How does a binder grip a surface where charged groups lie right beside greasy ones? This site on a helix-turn-helix domain protein from Salinibacter ruber mixes aspartates and an arginine with hydrophobic side chains and exposed backbone. Covering it displaces water, so buried polar groups need new partners.

The target sequence: MITGPLVPGLLTFLPSPTETMNTDITESSGNVFRDLGFDGGEAESLRVRARLMAPLERFLRKQGITQAEAADGLDTTQARISALMNGKIQAFSIDALINMLDRAGLEVDVNVRPKNT

The starting binder, a nanobody: EVQLVESGGGLVQPGGSLRLSCAASGVTGSIQKMGWFRQAPGKGREFVATHEKYLNGGRTNYADSVKGRFTISRDNAGNSVYLQMNSLRAEDTAVYYCLFSVRRSPNTIERVDYWGQGTQVTVSS

This is the structural model for those sequences.
Amino acid sequence: MITGPLVPGLLTFLPSPTETMNTDITESSGNVFRDLGFDGGEAESLRVRARLMAPLERFLRKQGITQAEAADGLDTTQARISALMNGKIQAFSIDALINMLDRAGLEVDVNVRPKNT
Amino acid sequence: EVQLVESGGGLVQPGGSLRLSCAASGVTGSIQKMGWFRQAPGKGREFVATHEKYLNGGRTNYADSVKGRFTISRDNAGNSVYLQMNSLRAEDTAVYYCLFSVRRSPNTIERVDYWGQGTQVTVSS
């Protein structure tokens, strides 16, 4: 009973100093984690992790594979795949996400620019 | 009990070819990496080629000294690994060992390495 569909939920389990949240990640200050009270650097890190996790989650869902199979292919545990599919952003470092994206065959491009103002 | 049996070694002239095979039996769990290493007389064991499991297919890696001459492959069942060795040179003379690295539980990333007994490859005129 360890197989099941991969479940979308990138923002479902955000770390929350406050309970209430808007799950729309496209607006407000441009960083939902800053709106939730995280400091600028931490908020930026969480935003980047969320942006890395979303395409990985969508890609895994398209594979039509079990979480155990995804764990094997990404060189991680089934529990870590479950955390990924449930959007537990704080459970993952940027390094871990990049390694998992690489094993999924996904290339990461990084752009850095001055902040607006 | 996991057993790895290499075959296909032998004596060959420079420029010749050999194909090594390694068959695993008794494997429980997921085979994450397969590979070939070699040990020449008086030297340490050296990396030759690996195939590592990725989500779709895998990633192969080769030592610089064998790139373009050696090709690693595996069967569809994933219990056998092969090394096609072309354009052999005297410096390829060694005992060749296969490696299977296995994750025995989906609840850990710990791997157990299994090594074959070795097969002799001798390149000499």

Every structure and binding effect described here is computed, not measured. Numbering runs sequentially along each chain, with no antibody scheme, and both chains have an Arg103. Each round applies swaps in the nanobody's binding loops (CDR1, CDR2 and CDR3) to the current lead, the best design so far.

## Round 1

What do L55Y and N56Y in CDR2 do alongside R103I in CDR3? The variant ranks far worse than the start. Originally, Leu55 nestles against the target's Phe59, Ile65 and Ala104, Asn56 hydrogen-bonds to target Gln63, and binder Arg103 forms a salt bridge with target Asp72. Isoleucine cannot replace that charge, and the tyrosines may crowd CDR2, but the variant has no reliable pose to inspect.

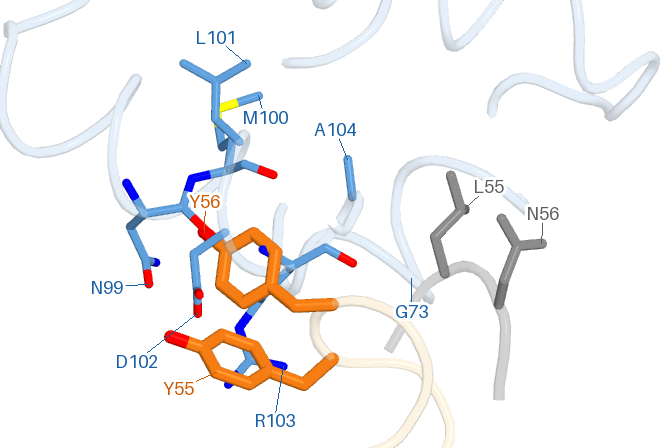
L55Y and N56Y overlaid on the earlier pose near target Gly73, Arg103 and Ala104, with old side chains gray, new ones orange and target residues blue. In every panel, a dashed line is a polar contact in that particular model; the text goes by what most predictions agree on, which may be fewer bonds.

## Round 2

How about Q32K in CDR1 with Y54G in CDR2? The predicted effect is strongly negative, and no convincing complex emerges. Binder Gln32 only grazes the target, whereas Tyr54 lies against target Asp102 and Arg103 and hydrogen-bonds to the aspartate. Losing the ring therefore seems the likelier cause.

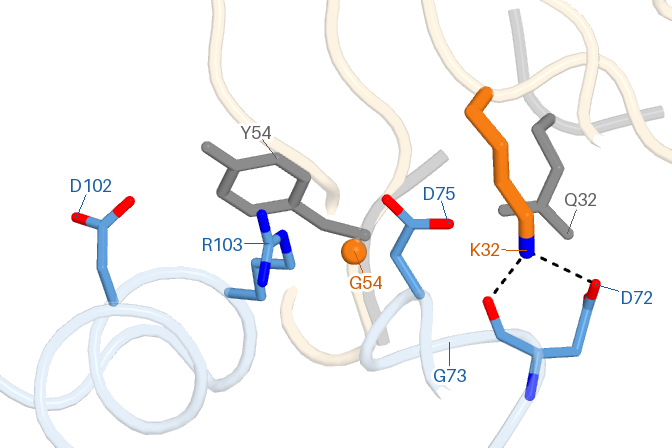
Y54G and Q32K beside target Asp72, Asp75, Asp102 and Arg103.

## Round 3

What happens when CDR3 takes P106T, I109T and R111K? These swaps are predicted to strengthen binding, and the variant becomes the current lead. Thr106 keeps proline's backbone hydrogen bond to target Gln78, adds further hydrogen bonding there and touches target Ala68, as suits a side chain with both a hydroxyl and a methyl group. Thr109 still rests on target Thr76. Lys111 preserves the salt bridge to target Asp75 without the old arginine's close approach to target Arg103. Added contact and reduced repulsion may both contribute.

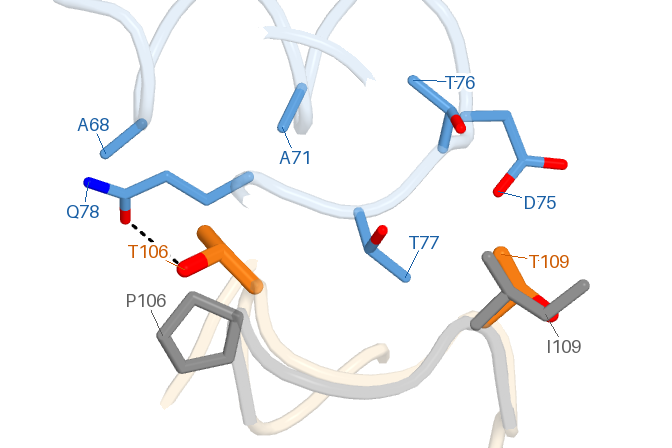
P106T and I109T near target Ala68, Thr76 and Gln78.

## Round 4

Where do Y54W in CDR2 and R103N in CDR3 leave the design? It ranks far worse and cannot be placed with confidence. In the current lead, binder Arg103 hydrogen-bonds to the backbone of target Ala71 and Thr76. Asparagine may be too short to do so, while tryptophan brings extra bulk and lacks Tyr54's hydroxyl.

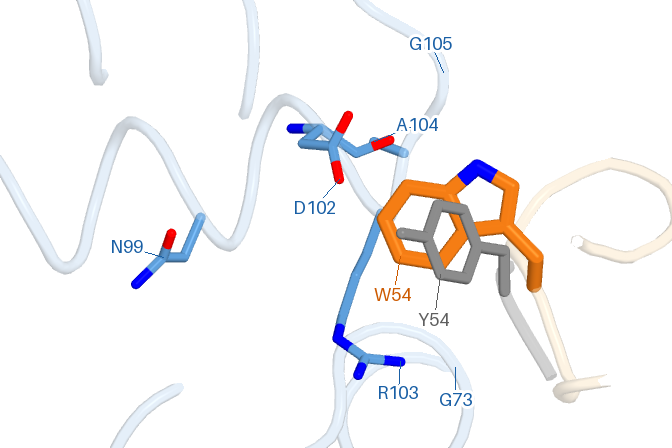
Y54W superimposed on the earlier pose, by target Asp102 and Arg103.

## Round 5

What follows from Y54E with the CDR3 swaps T106S and T109S? Binding is predicted to weaken greatly, leaving no dependable pose. Glutamate would put a negative charge where Tyr54 meets target Asp102, and the serines lack methyl groups that may help the threonines fit against target Ala68 and Thr76.

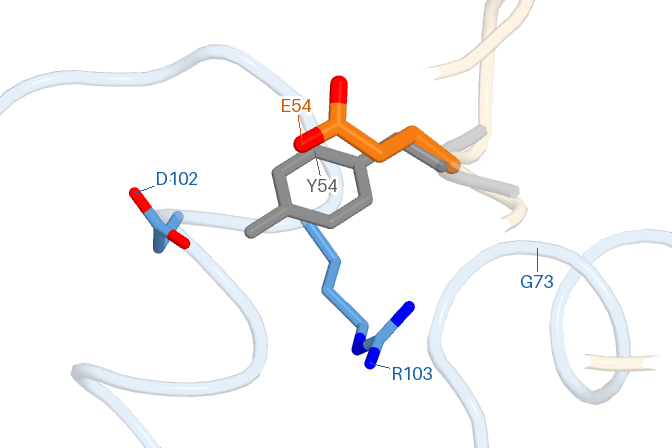
Y54E with target Gly73, Asp102 and Arg103.

## Round 6

How does the design respond to Y54K and T106Q? The predicted effect is sharply negative, and the new contacts are uncertain. Lysine could in principle pair with target Asp102, but it lacks Tyr54's flat packing surface. Glutamine may also be too long for Thr106's place beside target Ala68 and Gln78.

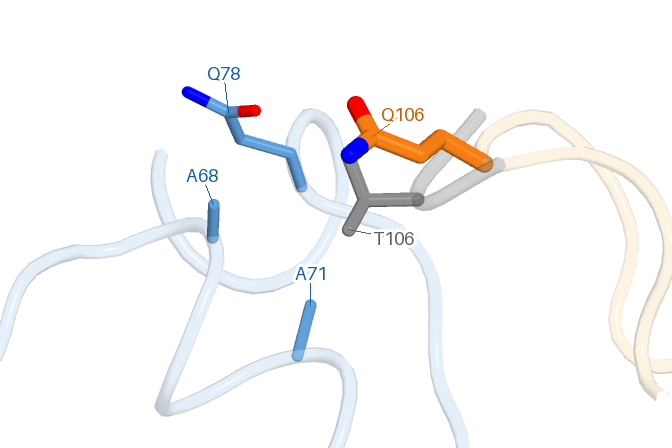
T106Q next to target Ala68, Ala71 and Gln78.

## Round 7

What comes of S30T in CDR1 with N107S and T109W in CDR3? The variant ranks worse. Thr30 keeps serine's hydrogen bond to target Asp72 and adds packing, while Ser107 loses a faint contact with target Thr77. Trp109 leans on that Thr77 in place of Thr76. Elsewhere, binder Gln32 and Lys53 lose polar interactions with target Asp72, so the large ring may be nudging the whole interface.

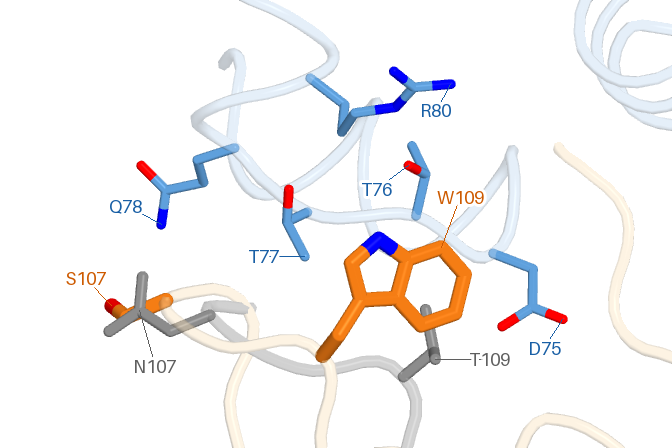
T109W and N107S alongside target Thr76, Thr77 and Gln78.

## Round 8

What is the effect of N56Q in CDR2 and R103F in CDR3? The pair is predicted to weaken binding. Gln56 gains a hydrogen bond to target Gln63, which Asn56 only brushes in the current lead. Phe103 lies against target Asp75 but gives up arginine's hydrogen bonds to the target backbone, and binder Thr106 loses its bonds to target Gln78. The CDR3 losses plausibly outweigh the gain.

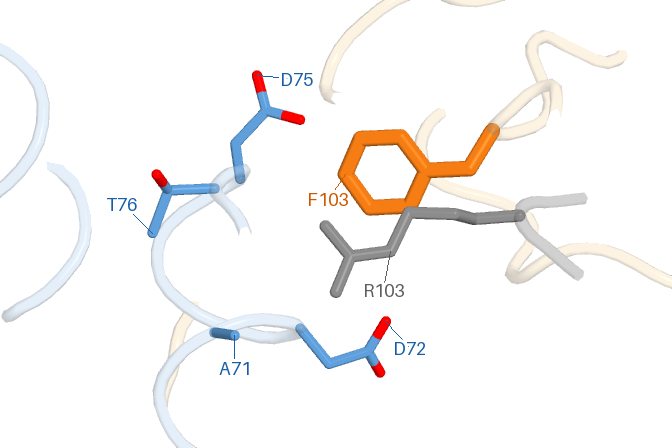
R103F among target Ala71, Asp72, Asp75 and Thr76.

## Round 9

How do Q32K in CDR1 and E52Y in CDR2 fare together? Their predicted effect is positive, and both enter the current lead. Lys32 keeps glutamine's hydrogen bond to the backbone of target Asp72 and brings positive charge to an acidic patch. Tyr52 trades glutamate's salt bridge with target Arg103 for packing and a hydrogen bond at target Asp75. Nearby, binder Tyr54 exchanges contact with target Asp102 for Asp75, and Asn56 gains bonds to the target backbone. Since Lys32 is tolerated here, Y54G looks more suspect in round 2.

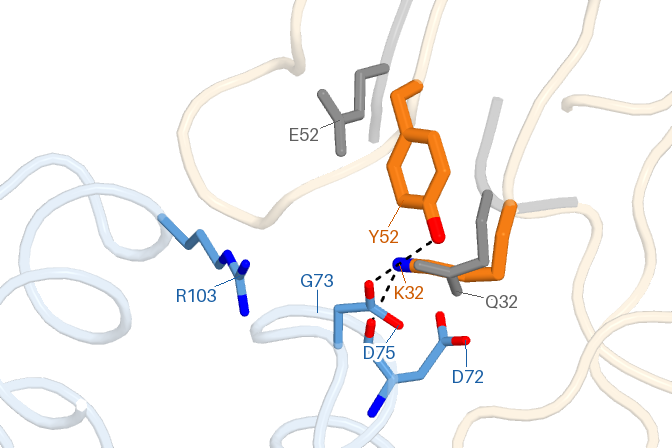
Q32K and E52Y near target Asp72, Asp75 and Arg103.

## Round 10

What if CDR2 receives Y52G and Y54K? The design ranks far worse, with no trustworthy bound arrangement. In the current lead both tyrosines touch target Asp75, and Tyr54 also covers target Arg103. Removing the rings probably strips away packing, and glycine may loosen the loop.

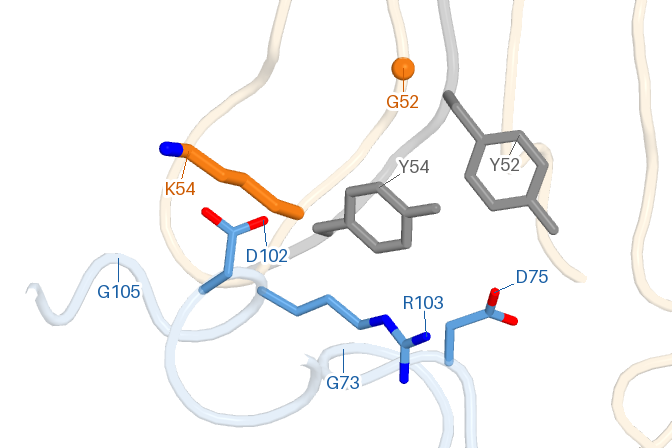
Y54K and Y52G beside target Asp75, Asp102 and Arg103.

## Round 11

What about a swap in each loop: S30K, L55F and K111I? They are predicted to weaken binding severely, and the pose is unresolved. Ser30's hydrogen bond to target Asp72 is put at risk, and isoleucine cannot keep Lys111's salt bridge to target Asp75. Phenylalanine is hydrophobic, but may not fit Leu55's space among target Phe59, Ile65 and Leu74.

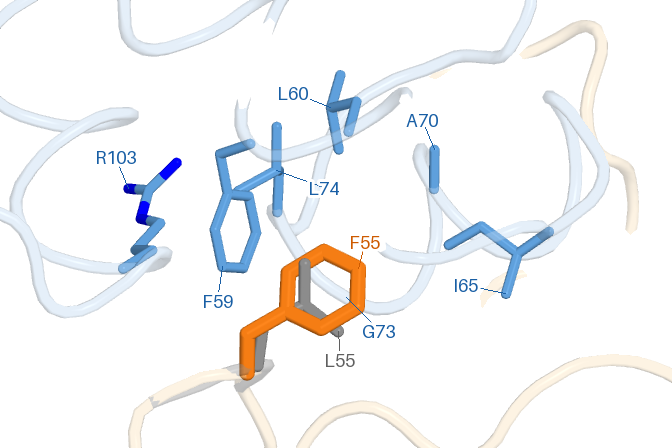
L55F amid target Phe59, Ile65, Gly73 and Leu74.

## Round 12

How do L55D, N56H and R103W change things? The predicted effect is heavily negative. Without a credible pose we can only infer why: aspartate would carry charge into Leu55's hydrophobic surroundings, while the other swaps may disturb the bonds that binder Asn56 and Arg103 make to the target backbone.

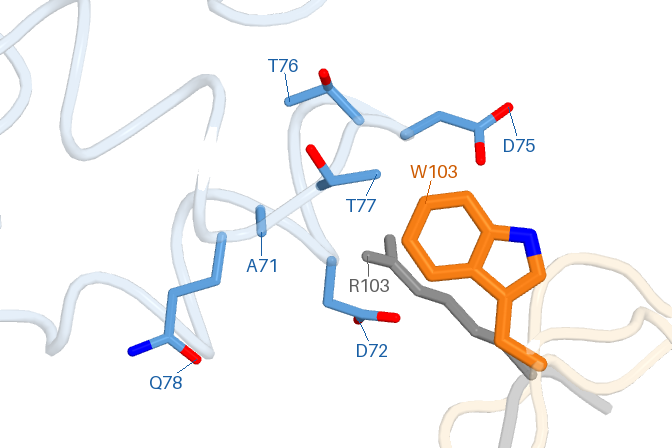
R103W laid onto the earlier pose, near target Ala71, Asp72 and Thr76.

## Round 13

What do Y52E and N56V bring to CDR2? The variant ranks better and becomes the current lead. Restored Glu52 regains its salt bridge with target Arg103, though it sits near the like-charged Asp75 to which tyrosine was bonded. Val56 loses asparagine's hydrogen bond to target Asp102, keeps the backbone bond with target Arg103, and settles against target Ala104 and Gly105. Branched valine may suit this backbone pairing, but neither swap is tested alone.

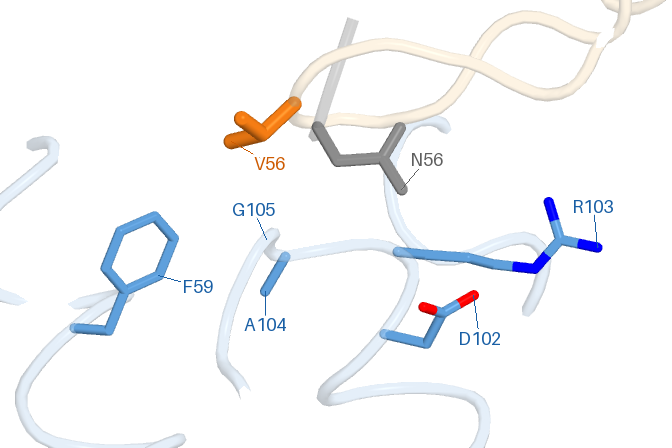
N56V with target Arg103, Ala104 and Gly105.

## Round 14

Which way do T106K and T109S in CDR3 move the design? They are predicted to weaken binding. Ser109 maintains threonine's contact with target Thr76, but Lys106 merely skims target Ala68 and Gln78, where Thr106 provides packing and hydrogen bonds. That makes position 106 the more probable source of the loss.

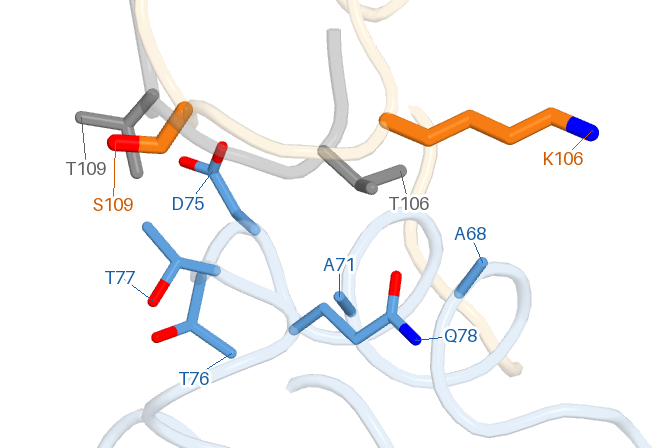
T106K and T109S by target Ala68, Thr76 and Gln78.

## Round 15

What results from Y54D, L55S and T109S? The variant ranks far worse, and its placement is unreliable. Small polar residues probably cannot reproduce Tyr54's packing against target Arg103 or Leu55's against target Ile65 and Leu74. Ser109 holds its contact in round 14, which points suspicion toward CDR2.

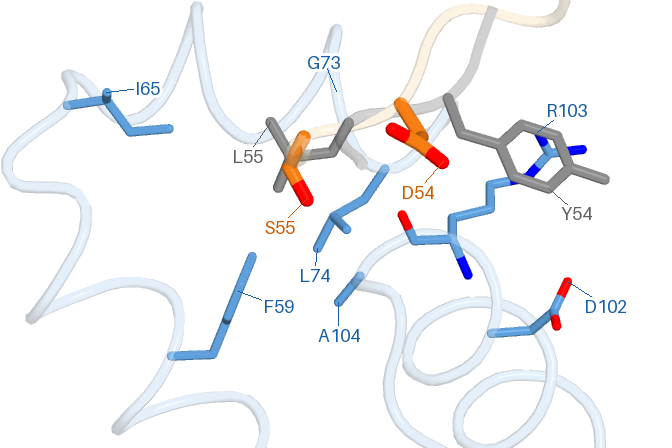
L55S and Y54D near target Ile65, Leu74 and Arg103.

## Round 16

How does CDR2 take to Y54R and L55Y? The predicted effect is strongly negative, with no clear binding mode. Arg54 would put positive charge where tyrosine touches target Arg103. Tyr55 may be too bulky to preserve leucine's backbone hydrogen bonds with target Gly73 and Arg103.

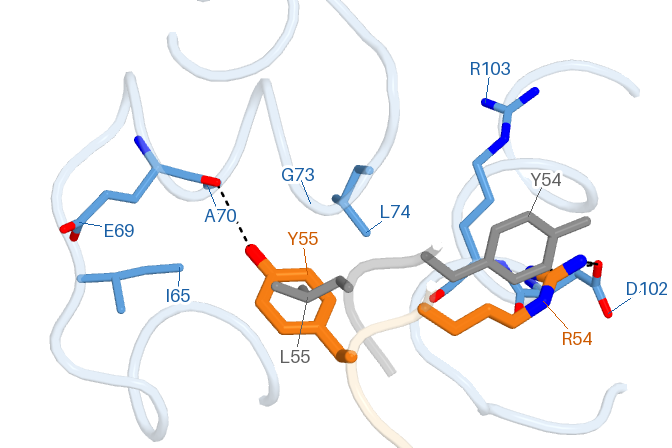
L55Y and Y54R alongside target Ile65, Gly73 and Arg103.

## Round 17

And Y54R with T106P and N107D in CDR3? This combination ranks far worse. Arg54 forms a salt bridge with target Asp102 and still touches target Arg103, but now with a like charge. Pro106 retains the backbone bond to target Gln78 while losing threonine's other contacts, and Asp107, like asparagine, hardly reaches target Thr77. Repulsion and lost contacts may cost more than the new charge pairing returns.

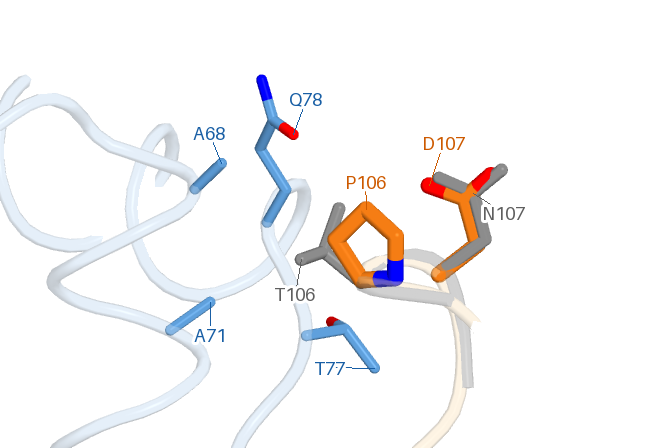
T106P and N107D beside target Ala68, Thr77 and Gln78.

## Round 18

What happens with S30T in CDR1 and T109N in CDR3? Binding is predicted to weaken, so the current lead stays. Thr30 touches target Asp72 but loses serine's hydrogen bond to it. Asn109 keeps contact with target Thr76 and adds hydrogen bonds to target Asp75. Given those gains, the contacts do not readily explain the result.

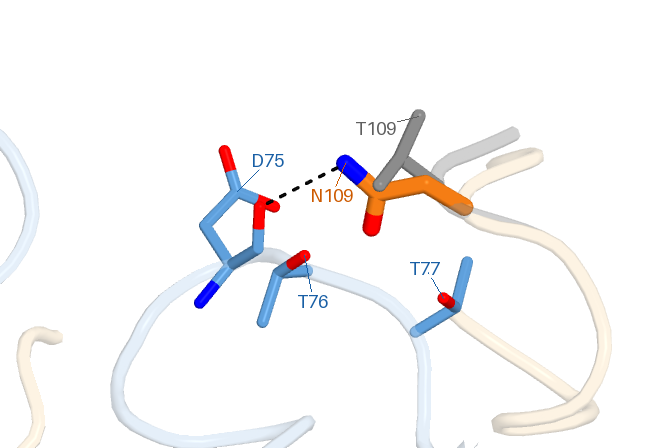
T109N with target Asp75, Thr76 and Thr77.

## The resulting design

The best design comes from round 13 and ranks far better than the start, with moderate confidence in its predicted interface. It carries Q32K, N56V, P106T, I109T and R111K.

Its sequence: EVQLVESGGGLVQPGGSLRLSCAASGVTGSIKKMGWFRQAPGKGREFVATHEKYLVGGRTNYADSVKGRFTISRDNAGNSVYLQMNSLRAEDTAVYYCLFSVRRSTNTTEKVDYWGQGTQVTVSS

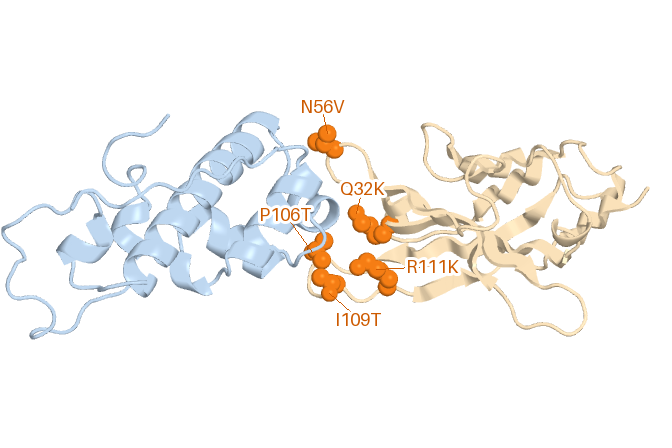
The whole final complex, with the target pale blue, the binder pale orange and side chains that differ from the start as orange spheres.

## What this target wants

Because the swaps always come in groups, preferences at single positions are inferences. In CDR2, the predictions favor Tyr54 lying against target Arg103, and Leu55 fitting against target Ile65 and Leu74 while its backbone bonds to the target's. Every variant that changes either ranks far worse. Compact Val56 extends the packing, and position 52 accepts glutamate or tyrosine, each with its own polar partner.

Around this core, the predictions favor hydrogen-bond donors and positive charges: binder Ser30 and Lys32 at target Asp72, Lys111 at target Asp75, and binder Arg103 reaching the backbone of target Ala71 and Thr76. Small, branched threonines suit binder positions 106 and 109.

They disfavor combinations that remove Tyr54, put an aromatic or polar residue at 55, replace the binder's Arg103, or enlarge the side chains at 30, 106 and 109. A new salt bridge or hydrogen bond is no assurance of better predicted binding when it comes at the expense of these contacts.